Sequence changes in a nanobody designed against a LuxR-type domain protein

The target was an HTH luxR-type domain-containing protein from an Acidobacteriota bacterium.

Target sequence: MQASRQLGHTSVGDGRGPKMGNTSRHIDLTPRERDVVRGVVAGWKNRQMAQEFGLTEQAVKNVLSNVYHKCHVRNRLELAMFAMRHHLVPD

Starting nanobody, numbered sequentially rather than by an antibody scheme: EVQLVESGGGLVQAGGSLRLSCVASGIDLSGRLLAWYRQPPGNERDWVATIFEGTKIYADSVKGRFTVSRDNAKNTLYLQMNSLEPEDTATYYCWDFNSDIWGQGTLVTVSS

Structure prediction before any mutation:
């Protein structure tokens, strides 16, 4: 019987995935979350993102809250800087 | 007092090039998240490019033609615009995400 949990302990980062110094693997964003992050780095307001992505403004706020939590950032500026530094939004 | 001052705009023929400058005073641009926007005549302000550290991201309409860069020693943000098209006609603004401060803008007119 083998345990099939791929969500391992925080200490098992070795031996899998890229080893190139890119840290993208520790932040798993959904496609919707990536879209919202791209809007943030473009300086879009929540209304503009809602319009572009077919969401309500409240849905954009909820997505941002989840992204802030996942990225351990406190606000929009910190998210934008984190996303750019860690290449969360490919050009 | 914090100011961002854009310059380098002007009249250029389609296919031409311009380099815009944004000189900062009262703040140090190094380490800041900075962007260029443009406002075409009669239209809303559109995002052009964002730079943070060594990472640069561009609007699809300018990819491959525009390059954002900074010179920390001169406290200046640049936008190199190549292969200009009439649709690039706009007032160009630099913006500091951290302070939400905008420059006054510099007008670029591209004639066919």
């Amino acid at each position: 019987m083998q345990a099939s949990r791929q969500l391992g302990h925080t200490s098992v980062g070795d031996g899998r995935g890229p080893k190139m110094g890119n840290t993208s693997r520790h932040i798993d964003l959904t496609p919707r979350e990536r879209d919202v992050v791209r809007g943030v780095v473009a300086g879009w307001k929540n209304r503009q993102m809602a319009q572009e992505f077919g969401l309500t403004e409240q849905a954009v706020k909820n997505v941002l809250s989840n992204v802030y939590h996942k990225c351990h950032v406190r606000n929009r500026l910190e998210l934008a800087m984190f996303a750019m530094r860690h290449h969360l939004v490919p050009d | 007092e914090v100011q961002l001052v854009e310059s380098g705009g002007g009249l250029v023929q389609a296919g031409g090039s311009l380099r815009l400058s944004c000189v900062a005073s009262g703040i140090d641009l190094s380490g800041r998240l900075l962007a260029w926007y443009r406002q075409p005549p009669g239209n809303e302000r559109d995002w052009v490019a964002t730079i943070f550290e060594g990472t640069k991201i561009y609007a699809d309409s300018v990819k491959g033609r525009f390059t954002v860069s900074r010179d920390n020693a001169k406290n200046t943000l640049y936008l190199q615009m190549n292969s200009l098209e009439p649709e690039d006609t706009a007032t160009y603004y630099c913006w500091d995400f951290n302070s939400d401060i905008w420059g006054q803008g510099t007008l670029v007119t591209v004639s066919s």

All structures and effects on binding described here were computed, and are presumably reasonable estimates rather than measurements.

Mutant 1. Tyrosine in place of the binder's Phe52 (CDR2), with histidine in place of Phe97 (CDR3), was predicted to impair binding severely. In the starting design, Phe52 lay against target Met81, Met84 and Arg85, and Phe97 against target Leu77 and Ala80. The mutant could not be placed reliably on the target. More polar rings may have suited this largely hydrophobic helix poorly, although the two effects could not be separated.

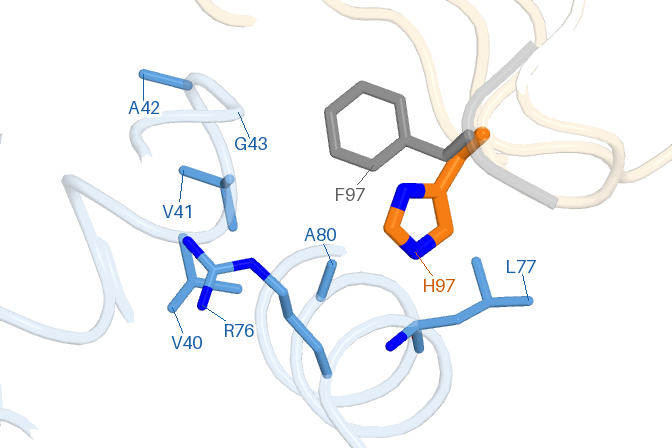
Histidine in place of Phe97, overlaid on the earlier pose near target Val41, Leu77 and Ala80, with the old side chain gray, the new one orange and target residues blue. Only one of the repeated predictions is pictured each time, with dashes for its possible hydrogen bonds; the text goes by what most predictions agree on, which may be fewer bonds.

Mutant 2. Isoleucine in place of Leu33 (CDR1), with asparagine in place of Phe52, gave a much poorer predicted binder than the starting design. Leu33 had touched target Ala80 and Met81, beside the surface covered by Phe52, and no dependable binding mode remained. The small amide may have left the target methionines uncovered, or the different branching of isoleucine may have spoiled the fit.

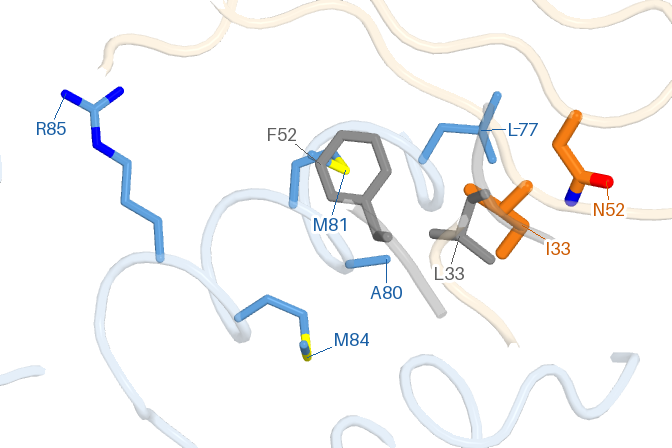
Isoleucine at 33 and asparagine at 52, with target Ala80, Met81, Met84 and Arg85.

Mutant 3. Glutamate in place of Leu33 was predicted to be highly damaging by itself. The complex became uncertain, so no new contacts could be assigned. Leucine had provided a nonpolar partner for target Ala80 and Met81, and a carboxylate there would probably have had to shed water without gaining a compensating interaction.

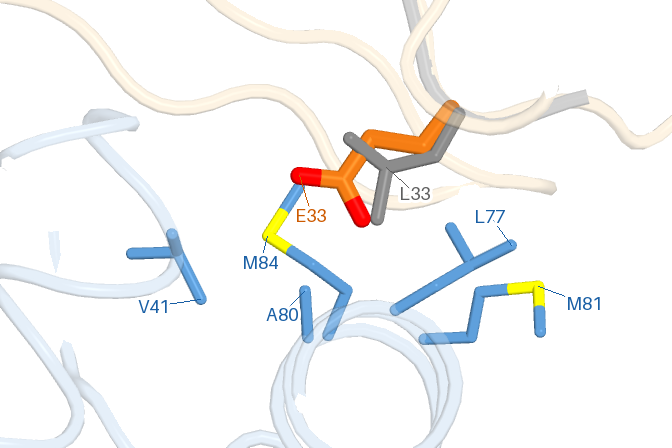
Glutamate at 33, overlaid on the earlier pose near target Ala80 and Met81.

Mutant 4. Aspartate in place of Thr50 (CDR2) and isoleucine in place of Phe52 were together predicted to impair binding greatly. Thr50 had hydrogen-bonded to the backbone of target Val41 and, like Phe52, rested against target Met84. No convincing complex emerged. Either a charge beside these hydrophobic residues or the loss of the aromatic ring could have been responsible.

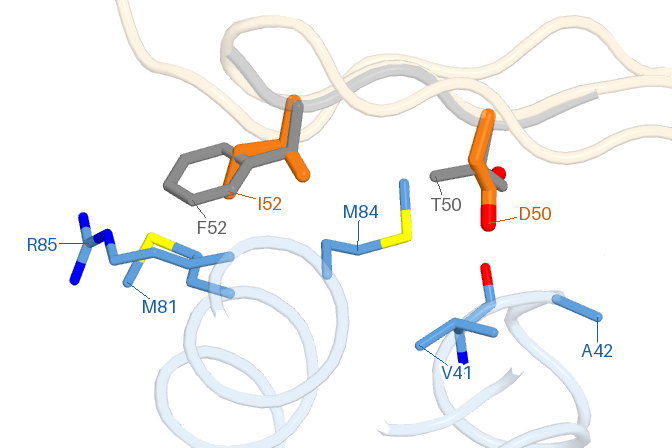
Aspartate at 50 and isoleucine at 52, overlaid on the earlier pose near target Val41, Met81 and Met84.

Mutant 5. With phenylalanine in place of Leu33 and lysine in place of Asn98 (CDR3), the nanobody was a far poorer predicted binder. Leu33 had met target Ala80 and Met81, and Asn98 target Leu77, but the mutant had no well-defined position. Crowding by the larger ring and a charge beside the target leucine were both plausible causes.

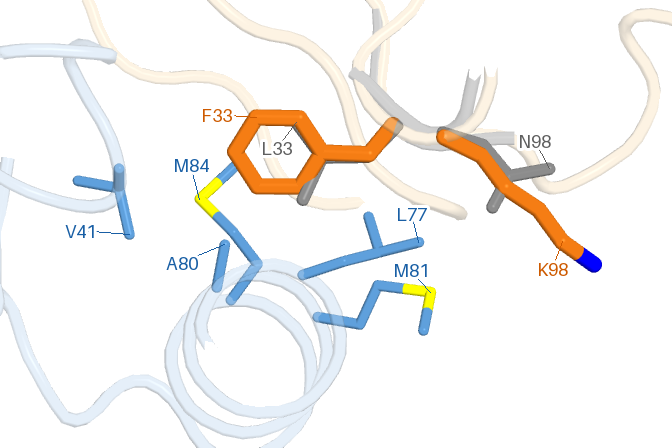
Phenylalanine at 33 and lysine at 98, overlaid on the earlier pose near target Leu77, Ala80 and Met81.

Mutant 6. Isoleucine in place of Leu33, combined with glutamine in place of Phe97, was predicted to be very damaging. The original pair had jointly covered target Leu77, Ala80 and Met81, whereas the mutant yielded no trustworthy arrangement. Glutamine probably offered too little nonpolar surface, although isoleucine, shared with mutant 2, could also have contributed.

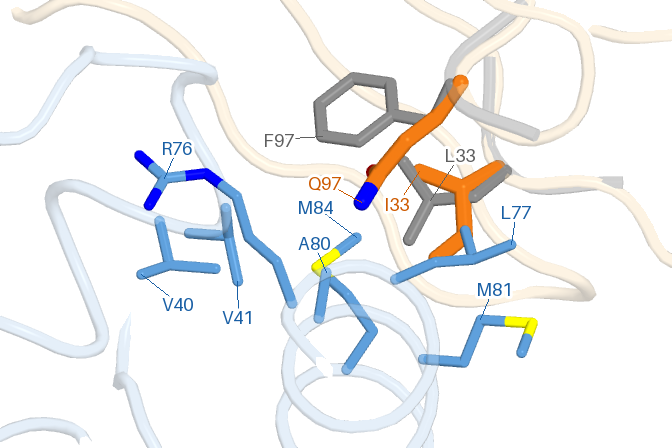
Isoleucine at 33 and glutamine at 97, overlaid on the earlier pose near target Leu77, Ala80 and Met81.

Mutant 7. Methionine in place of Asn98 was predicted to improve binding, and this mutant became the running best. Both side chains touched target Leu77, but a flexible, nonpolar thioether presumably matched the leucine better than an amide did. Elsewhere, binder Tyr58 gained a backbone hydrogen bond to target Arg38, while binder Phe97 lost contact with target Ala80.

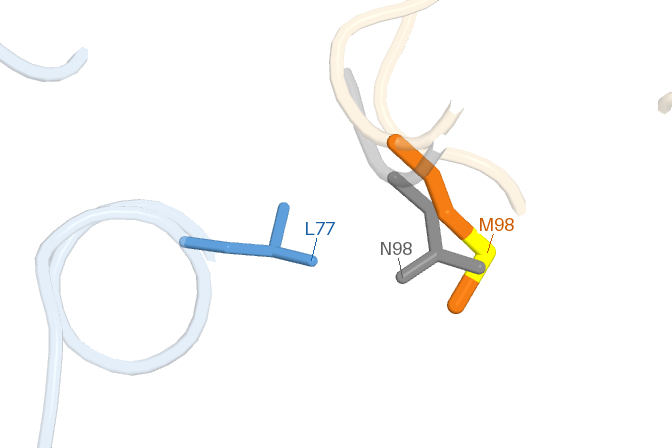
Methionine in place of Asn98, with target Leu77.

Mutant 8. Glutamate in place of Phe52 and valine in place of Glu53, both in CDR2, gave a much poorer predicted binder than the running best. The changes removed the ring lying on target Met81, Met84 and Arg85, along with the salt bridge from Glu53 to that arginine. No reliable complex was obtained, suggesting that an acid one position earlier could not make up for these losses.

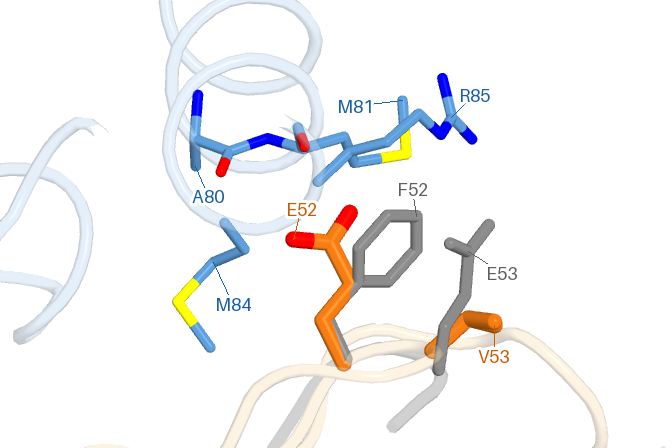
Glutamate at 52 and valine at 53, overlaid on the earlier pose near target Met81, Met84 and Arg85.

Mutant 9. Glutamine in place of Tyr58 (CDR2) was predicted to impair binding. The hydrogen bond to target Arg38 persisted, as was reasonable for a bond made through the binder's backbone. The contacts therefore did not explain the decline.

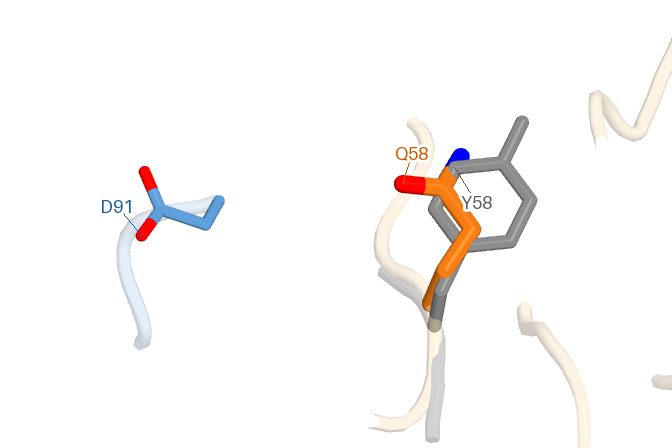
Glutamine in place of Tyr58, with target Asp91.

Mutant 10. Tyrosine in place of Met98 was predicted to be strongly damaging. Tyrosine still reached target Leu77, and binder Phe97 regained target Ala80, while binder Lys63 in the framework lost its packing against target Asp91. These modest differences did not readily account for so large an effect, though a rigid ring may have adapted to the leucine less well than methionine.

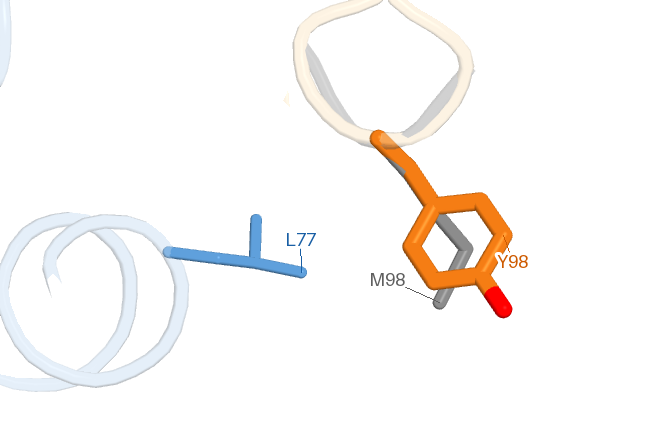
Tyrosine in place of Met98, with target Leu77.

Mutant 11. Asparagine in place of Leu33, with proline in place of Thr55 (CDR2), produced a far poorer predicted binder. Thr55 had hydrogen-bonded to the backbone of target Met84 and touched both that residue and target His87. The mutant's placement was unresolved. Proline lacked the hydroxyl and may have distorted the loop, while asparagine put a polar group where leucine had met target Ala80 and Met81.

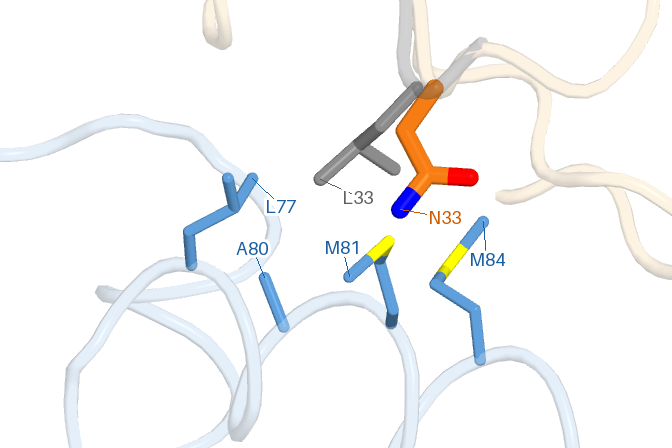
Asparagine at 33, overlaid on the earlier pose near target Ala80 and Met81.

Mutant 12. Tyrosine in place of Thr50 and leucine in place of Ile51 (CDR2) were predicted to impair binding severely. The nanobody adopted a different orientation, in which Tyr50 met target Pro18, Met81 and Met84 without threonine's hydrogen bond to target Val41. Ile51 had only grazed target Met84, and Leu51 made no consistent contact. The bulky tyrosine may not have fitted the original interface, but it was not tested alone.

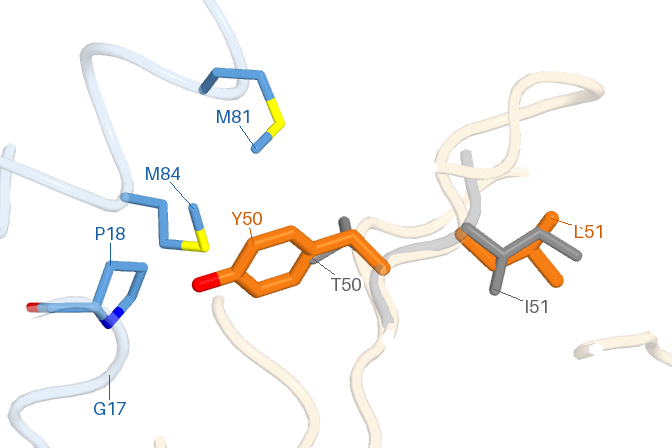
Tyrosine at 50 and leucine at 51 near target Pro18, Met81 and Met84, with the old binder overlaid on the new pose.

Mutant 13. Tryptophan in place of Glu53, together with histidine in place of Thr55, was predicted to be highly damaging. The acid that paired with target Arg85 and the hydroxyl near the backbone of target Met84 were both removed, and no credible binding geometry was found. Two larger rings were probably poor substitutes for these polar links.

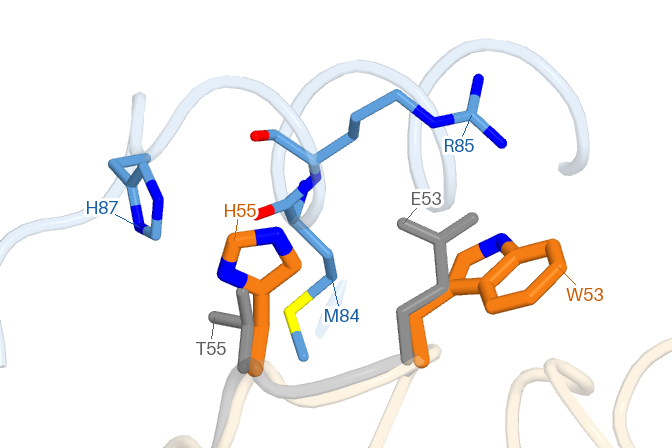
Tryptophan at 53 and histidine at 55, overlaid on the earlier pose near target Met84, Arg85 and His87.

Mutant 14. Isoleucine in place of Leu29 (CDR1) and serine in place of Thr55 gave a better predicted binder, and both joined Met98 in the running best. Position 29 had no persistent target contact before or after. Ser55 kept the packing and hydrogen bond with target Met84 but no longer leaned on target His87. A smaller hydroxyl residue may have fitted more easily, or Ile29 may have acted indirectly through loop shape.

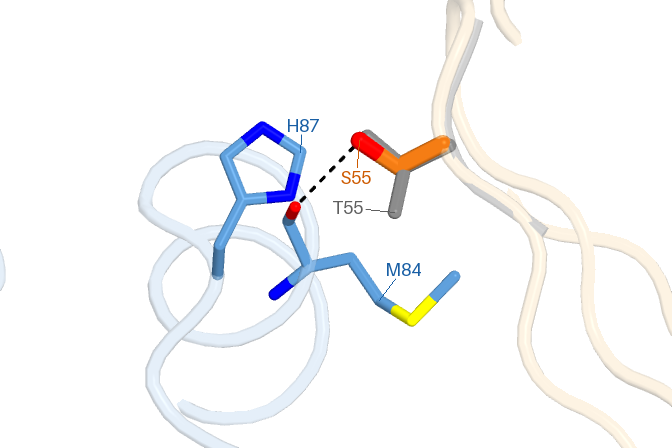
Serine in place of Thr55, with target Met84 and His87.

Mutant 15. Leucine in place of Phe52, with glycine in place of Ser55, was predicted to impair binding greatly. The complex could not be modelled with confidence. Although hydrophobic, leucine offered no broad, flat face to target Met81, Met84 and Arg85. Glycine had no side chain to bond to the target Met84 backbone and may also have loosened the loop.

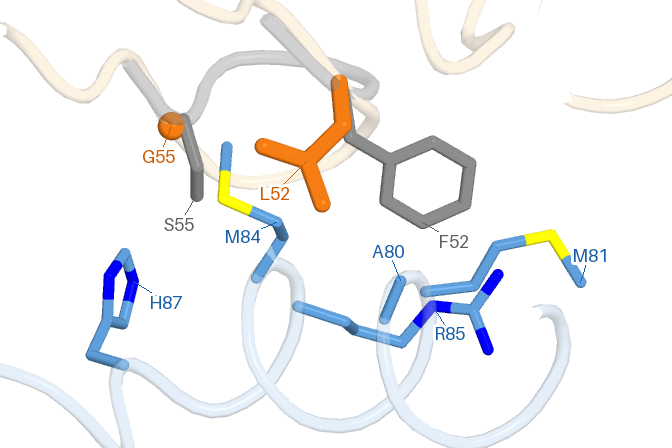
Leucine at 52 and glycine at 55, overlaid on the earlier pose near target Met81, Met84 and Arg85.

Mutant 16. Valine in place of Ile57 and histidine in place of Tyr58, both in CDR2, were predicted to be advantageous and entered the running best. Val57 kept isoleucine's contacts with target Val41 and Met84 but gave up those with target Val89 and Asp91. His58 retained the backbone hydrogen bonds to target Arg38 and Asp91 and added a side-chain bond to Asp91, while binder Thr50 gained packing against target Val41. The pairing of imidazole and carboxylate plausibly helped, although neither change was isolated.

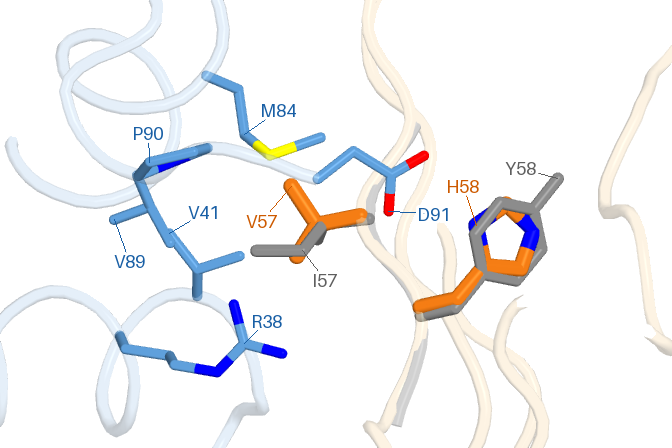
Valine at 57 and histidine at 58, with target Arg38, Val41, Met84 and Asp91.

Mutant 17. Threonine in place of Trp95 (CDR3) was predicted to be tolerated, leaving binding about the same, and was not carried forward. Tryptophan had rested on target Gly43, whereas threonine made no lasting contact. Binder Met98 gained target Met81, while binder Leu33 and Phe97 lost target Ala80 and Val41, respectively. Either the indole contributed little or the rearrangement offset its loss.

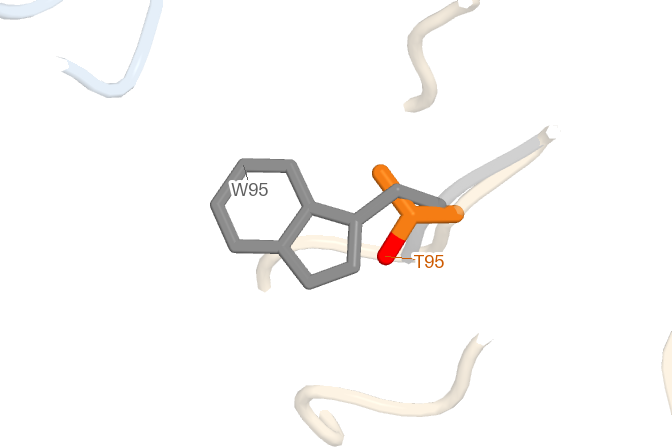
Threonine in place of Trp95, with the old binder overlaid on the new pose and no target residue near enough to draw.

Mutant 18. Isoleucine in place of Phe52 made a much poorer predicted binder. The nanobody shifted, and Ile52 touched target Ala80 instead of Met81, Met84 and Arg85. Binder Leu33 picked up target Met84, but target Arg38 lost its contact with framework Trp47 and its salt bridge with framework Asp60. This single change suggested that the ring's size and shape, beyond hydrophobicity alone, held the wider interface in register.

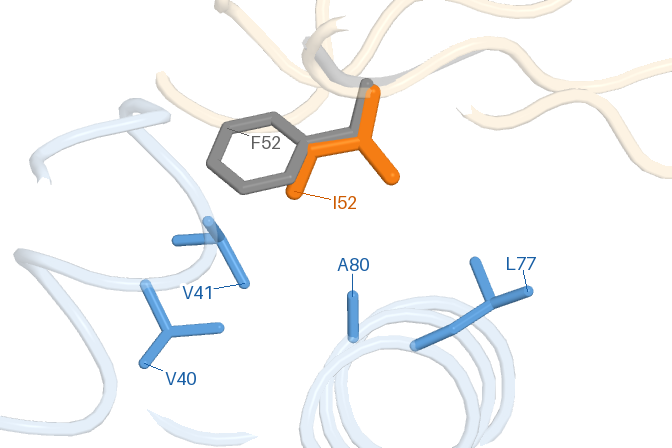
Isoleucine at 52 near target Val41, Leu77 and Ala80, with the old binder overlaid on the new pose.

The best design overall was mutant 16, which carried Ile29, Ser55, Val57, His58 and Met98. It was a far better predicted binder than the starting nanobody, with a confidently modelled interface.

Final sequence: EVQLVESGGGLVQAGGSLRLSCVASGIDISGRLLAWYRQPPGNERDWVATIFEGSKVHADSVKGRFTVSRDNAKNTLYLQMNSLEPEDTATYYCWDFMSDIWGQGTLVTVSS

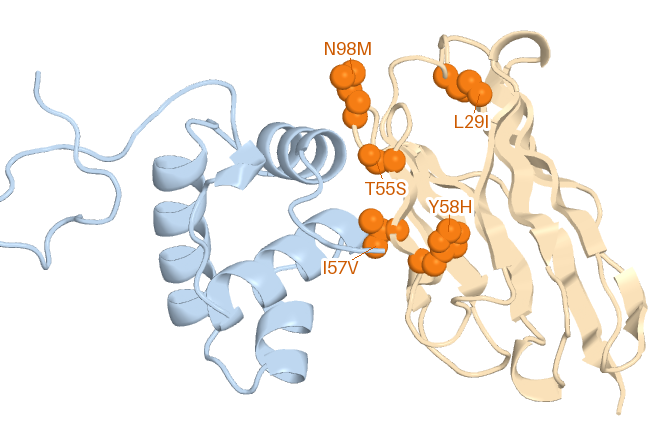
The final complex, with the target pale blue, the binder pale orange and side chains that differ from the start as orange spheres.

Overall, the predictions favored well-fitted nonpolar side chains over target Val41, Leu77, Ala80, Met81 and Met84. On the binder, single changes supported phenylalanine at 52, leucine over an acid at 33, and methionine over asparagine or tyrosine at 98. Val57 and Phe97 completed this surface, with Phe97 finally lying on target Val41 and Gly43, but both positions were varied only in pairs. The large ring at 95 appeared dispensable.

Around this core, the favored design used small hydroxyl residues at 50 and 55 to bond to the target backbone at Val41 and Met84, with Ser55 also bonding to target His87. It paired binder Glu53 and Asp60 with target Arg85 and Arg38, and binder His58 with target Asp91. Framework Tyr37 and Trp47 engaged target Ala42 and were never varied. The predictions argued against any tested replacement of Phe52, a negative charge at 33 and glutamine at 58. Less certainly, because the changes came in pairs, they also disfavored polar residues at 97, bulk or charge at 50, and loss of the acid at 53 or the hydroxyl at 55.